The target was the Small zinc finger protein HVO-2753-like zinc-binding pocket domain-containing protein, from Archaea.

Target sequence: MSIRGAKFHGPTPPSDTTTNWVLAPLERGVVFACPNCGKTTIIRSARSRKLGVTYRCPECGFVGP

Starting binder: SDDRDFVKSFFRELLGFADFLEQKPENQKLTVDVIKAIAKAMVEEDLSPEYAKIAVEAKSVVDEFAVEVKKSPAAVKKFKKRAKKLLKRVN

Folding the sequences together gives this model.
Amino acid sequence: MSIRGAKFHGPTPPSDTTTNWVLAPLERGVVFACPNCGKTTIIRSARSRKLGVTYRCPECGFVGP
Amino acid sequence: SDDRDFVKSFFRELLGFADFLEQKPENQKLTVDVIKAIAKAMVEEDLSPEYAKIAVEAKSVVDEFAVEVKKSPAAVKKFKKRAKKLLKRVN
């Protein structure tokens, strides 16, 4: 699924799981369950994708592309 | 250009998760769900027309793959071939 920082109404805006970068108001991100363990929701910012930053699942250690 | 590199990053992710699916076929549903999410995000980006067309084609390839892989694990190799062909158009 995709999300935007501007649509967030909680106490904190969504952040990239790996870098902790807060999604900018109009920045899109991708949200998915870790394909290795299924226990962790990964948020991957457009910035991380553009820069080629890999993600790591904090639960199982899976490193994604 | 920014759009070129951005689109290449999506294909890198699609192919990387396809490789993961081949390595760990027991995680097929979770992995296919990620591939579908990436393709959806790709078409939602505000890309220049030439790259937007490639994104739409990639989404179609992913949607067909998601159906085919339920019937045959061999569909992953066909998917990778089709994705690599589209990636050549970006380069």

Every structure and binding effect described here was computed, and none was measured.

The first mutant, N27L, ranked higher than the starting binder and became the running best. In a binder loop, asparagine had hydrogen-bonded to the backbone of target P35 and N36, whereas leucine rested against N36. Elsewhere, binder S9 and I38 gained hydrogen bonds to target R49 while some packing was lost, so the benefit may not have been local.

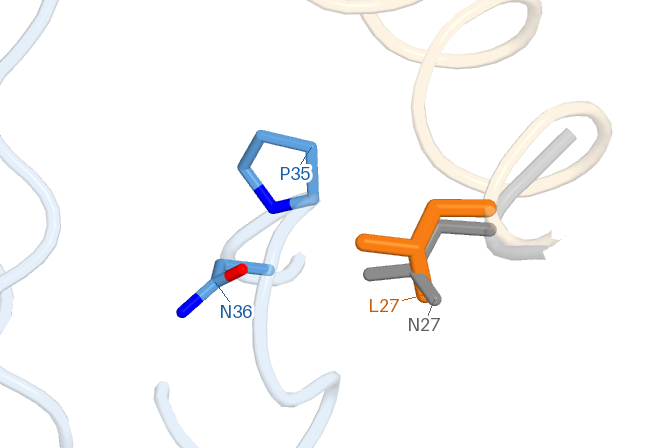
N27L beside target P35 and N36, with the old side chain gray, the new one orange and target residues blue. Throughout, dashed lines are the polar contacts of just the one model drawn; the text counts only contacts that most of the models share.

With M42I, predicted binding was essentially unchanged, and the replacement was not kept. Methionine and isoleucine alike only grazed target R49 from the binder's second helix, which probably left little to gain or lose.

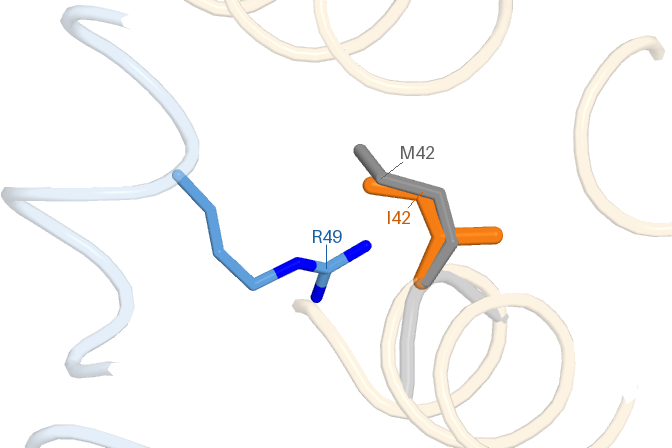
M42I beside target R49.

Next came L30M+A41H, and computed binding went down sharply. In the second helix, binder L30 had leaned on target P35, while A41 had skimmed target S2, R28, V30 and R49. The mutant could not be placed reliably. Histidine may have crowded a space suited to alanine, but neither replacement was tested alone.

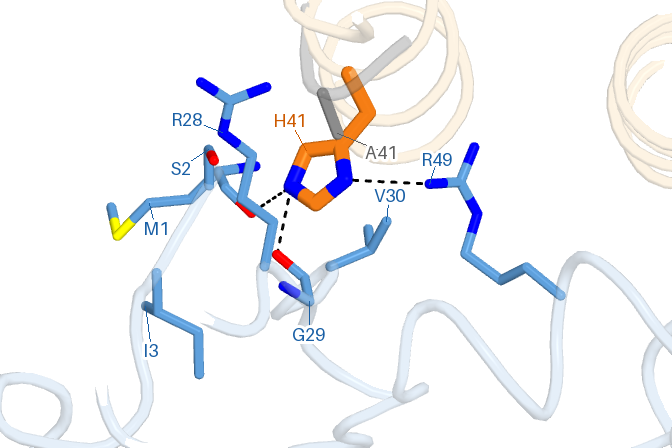
A41H with target M1, S2, I3, R28, G29, V30 and R49.

D2L+A37G ranked lower than the running best. Binder D2, in the first helix, had formed a salt bridge with target K50, whereas uncharged leucine found no lasting partner. Glycine lost alanine's faint contact with target V30 and may have loosened the second helix. Either could have contributed.

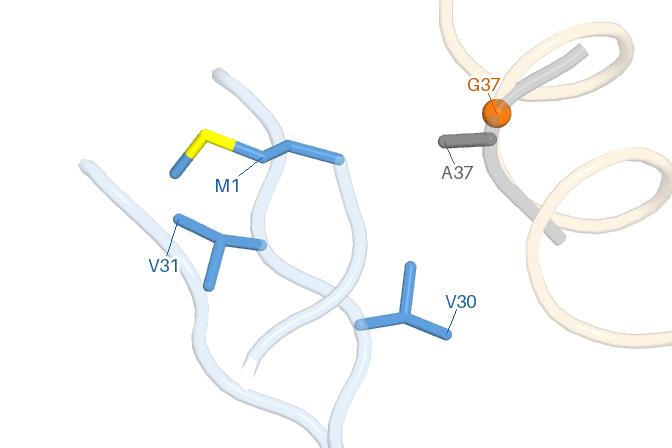
A37G near target M1, V30 and V31.

For F20Y+E45R, predicted binding was much weaker. The first helix's F20 had nestled against target P35, N36 and F62, and the binder's loop residue E45 against target R28. No dependable pose emerged. Tyrosine's hydroxyl may have been awkward to bury, or the new arginine may have repelled R28.

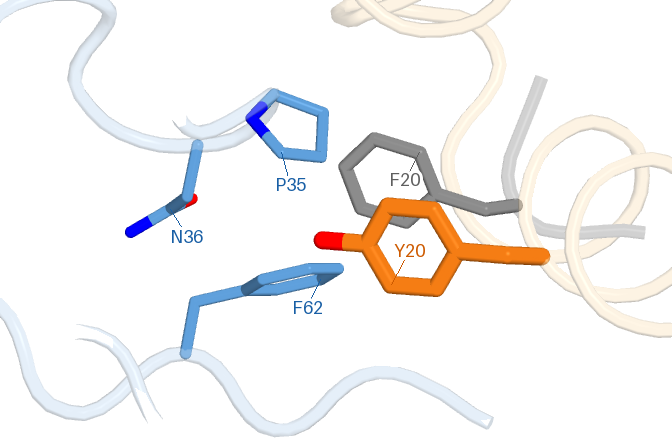
F20Y among target P35, N36 and F62.

With S9N+F17Y, the modelled interface improved greatly, and both first-helix replacements were carried forward. Serine had hydrogen-bonded to the backbone of target R49; the longer asparagine reached that of K50 too. Phenylalanine had lain against target P35, Y55, F62 and P65. Tyrosine kept the packing with Y55 and P65, adding hydrogen bonds to Y55 and the P65 backbone. These polar partnerships plausibly helped, though the credit could not be divided.

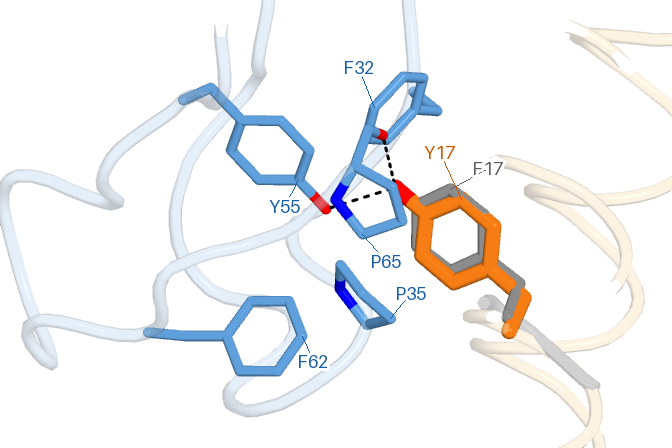
F17Y with target F32, P35, Y55, F62 and P65.

F10H+Y17E ranked far lower than this new running best. Binder F10 had only brushed target R49, while Y17 had engaged target Y55 and P65. The mutant's placement was uncertain, but trading an aromatic ring for a charge probably sacrificed packing, and histidine may have disturbed the binder's own core.

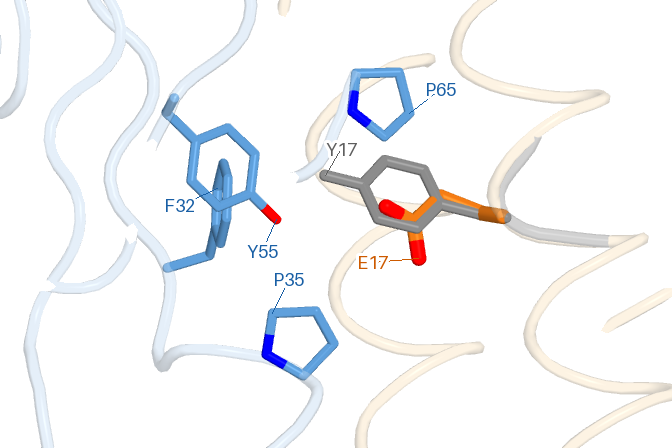
Y17E, laid onto the earlier design's pose, with target F32, P35, Y55 and P65.

N9W+L27Q sent computed binding steeply down. Binder N9 had held the backbone of target R49 and K50, and L27 had touched target N36. Bulky tryptophan could hardly reproduce asparagine's hydrogen bonds, but with two replacements and no trustworthy pose, that explanation remained tentative.

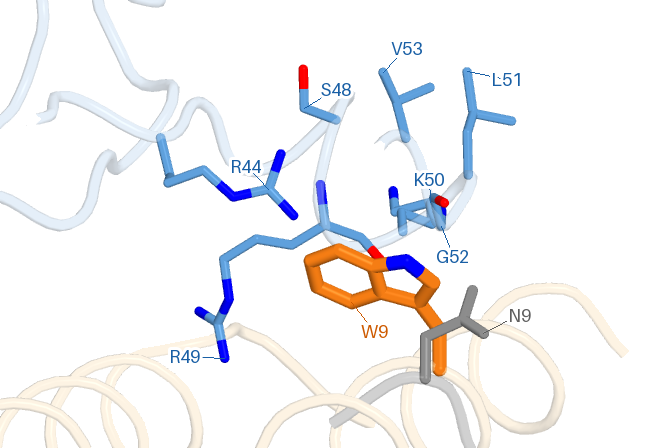
N9W, superimposed on the earlier design's pose, with target R44, S48, R49, K50, L51, G52 and V53.

The mutant V34A ranked about level, so the running best stood. From the second helix, valine had contacted target F32 and P35, while alanine reached only F32. Binder Y17 picked up P35, perhaps compensating, although it lost its hydrogen bond to target P65. The salt bridge between binder E13 and target R44 also disappeared.

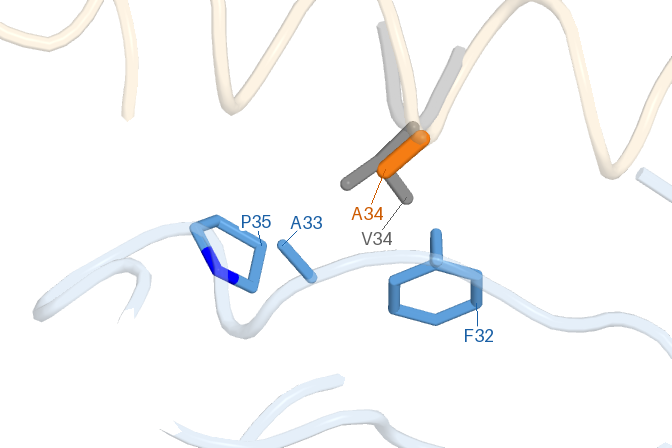
V34A beside target F32, A33 and P35.

Under F20Y+A41K, the modelled interface deteriorated badly, leaving no credible pose. The replacements added a hydroxyl where the binder had met target P35, N36 and F62, and a long, positive side chain near target R49. Both mutants containing F20Y had now fared poorly, but neither isolated it.

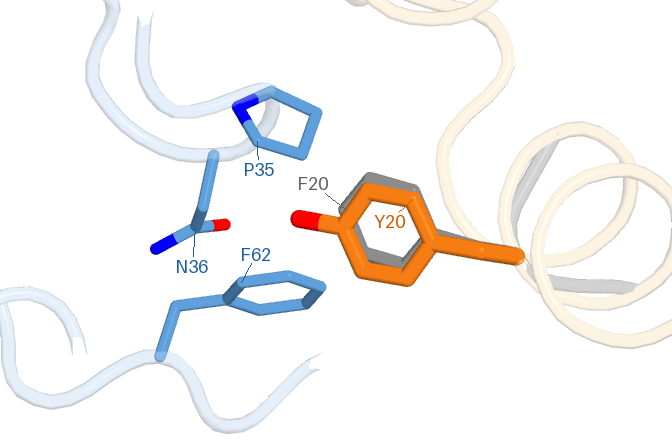
F20Y, overlaid on the earlier design's pose, with target P35, N36 and F62.

E13S+L27F made predicted binding far weaker. From the first helix, binder E13 had formed salt bridges with target R44 and R49, which short, neutral serine could not supply. Phenylalanine also added bulk beside target N36. Either might explain the decline, and the new contacts could not be established.

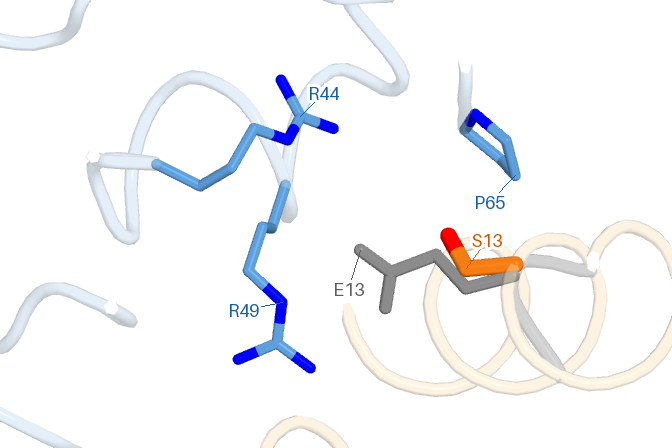
E13S, laid onto the earlier design's pose, with target R44, R49 and P65.

F10D, on its own, ranked far lower. Where phenylalanine had hardly met target R49, aspartate formed a salt bridge. Binder E45 also paired with R49, and binder D2 with target K50. However, binder E13 lost its hold on R49, and binder F20 slipped off target N36. Aspartate may have competed with E13, or the ring may have supported the binder's fold. New salt bridges were evidently no guarantee of a gain.

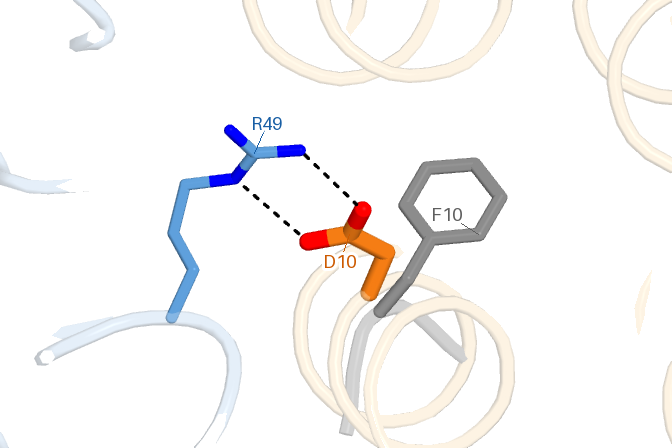
F10D beside target R49.

With L27N+I38H, computed binding went up, making this the running best. The restored asparagine again hydrogen-bonded to the backbone of target P35 and N36. In the second helix, histidine kept isoleucine's backbone hydrogen bond to target R49, while adding packing against target V30 and F32 and a hydrogen bond to R44. Binder Y17 lost its bond to target P65. A compact, polar ring seemed well matched to this partly oily, partly charged patch, although I38H was never tested alone.

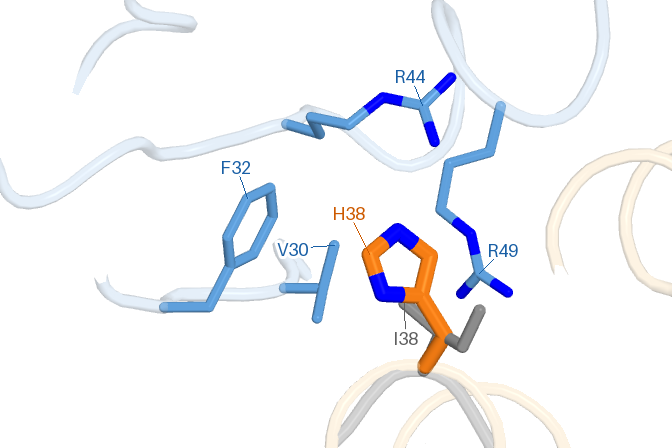
I38H among target V30, F32, R44 and R49.

After H38W, the modelled interface deteriorated markedly. Tryptophan spread across target V30, F32, R44, Y55 and P65, but the hydrogen bonds to R44 and R49 vanished. Binder E45 gained a salt bridge to target R49, while binder F6, N9 and E13 each lost a contact, suggesting that the larger ring displaced the first helix.

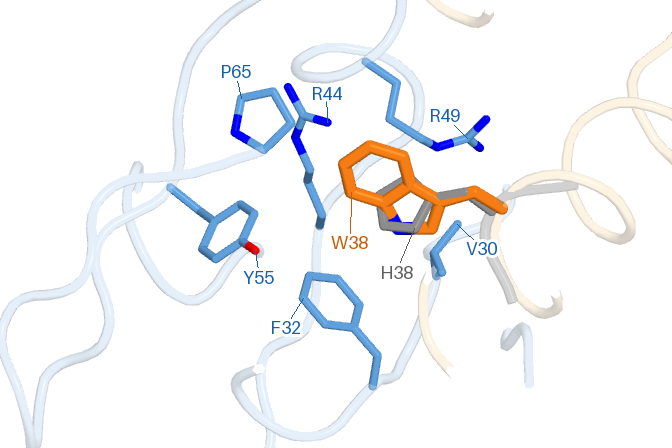
H38W with target V30, F32, R44, R49, Y55 and P65.

For N9Y+F20Q, predicted binding was again much weaker. Tyrosine lay against target R49 and K50 without asparagine's hydrogen bonds. Glutamine retained target F62 and bonded to the P65 backbone, but left P35 and N36. Binder F6 and H38 also lost contacts. Each site had apparently received the kind of chemistry better suited to the other.

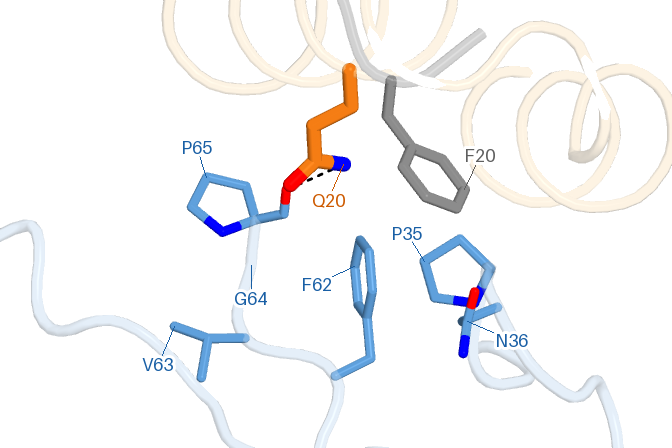
F20Q with target P35, N36, F62, V63, G64 and P65.

N9E+A41M ranked far lower than the running best. Glutamate, unable to donate hydrogen bonds as asparagine could, left the backbone of target R49 and K50 and touched G52. Methionine extended alanine's contact with target V30 to R28 and R49, yet binder H38 lost its hydrogen bonds and binder F6 left target A46. Lost bonding, crowding or both may have been responsible.

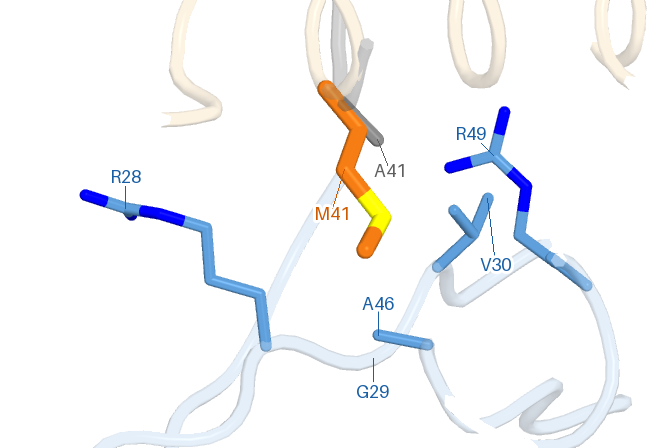
A41M near target R28, G29, V30, A46 and R49.

The best design overall carried S9N+F17Y+I38H, with position 27 back at asparagine. It ranked far higher than the start, and its interface was predicted with confidence.

Its sequence was: SDDRDFVKNFFRELLGYADFLEQKPENQKLTVDVIKAHAKAMVEEDLSPEYAKIAVEAKSVVDEFAVEVKKSPAAVKKFKKRAKKLLKRVN

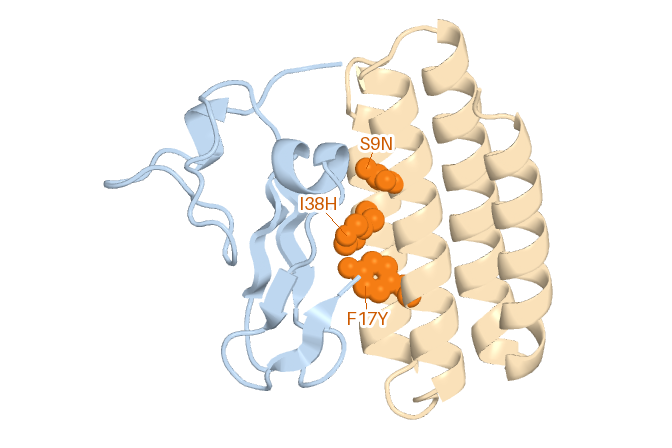
The whole final complex, with the target pale blue, the binder pale orange and side chains that differ from the start as orange spheres.

So what did this target want? Along the binder's first helix, the predictions favored a design with a small amide at 9 for the backbone of target R49 and K50, an acid at 13 for target R44 and R49, and tyrosine at 17 for target Y55 and P65. Binder F6 and F20 flanked these with nonpolar packing. In the second helix, they favored histidine at 38, combining packing with hydrogen bonding, alongside a small A41 and hydrophobic residues at 30 and 34 facing target P35 and F32. Binder E44 and E45 met target R28. Position 27 accommodated asparagine or leucine, and 34 and 42 tolerated modest nonpolar replacements.

The predictions argued most directly against aspartate at binder position 10 and tryptophan at 38. On the less certain evidence of paired replacements, they also discouraged aromatic or acidic residues at 9, losing the acid at 13 or the ring at 17, adding polarity at 20, and enlarging 41.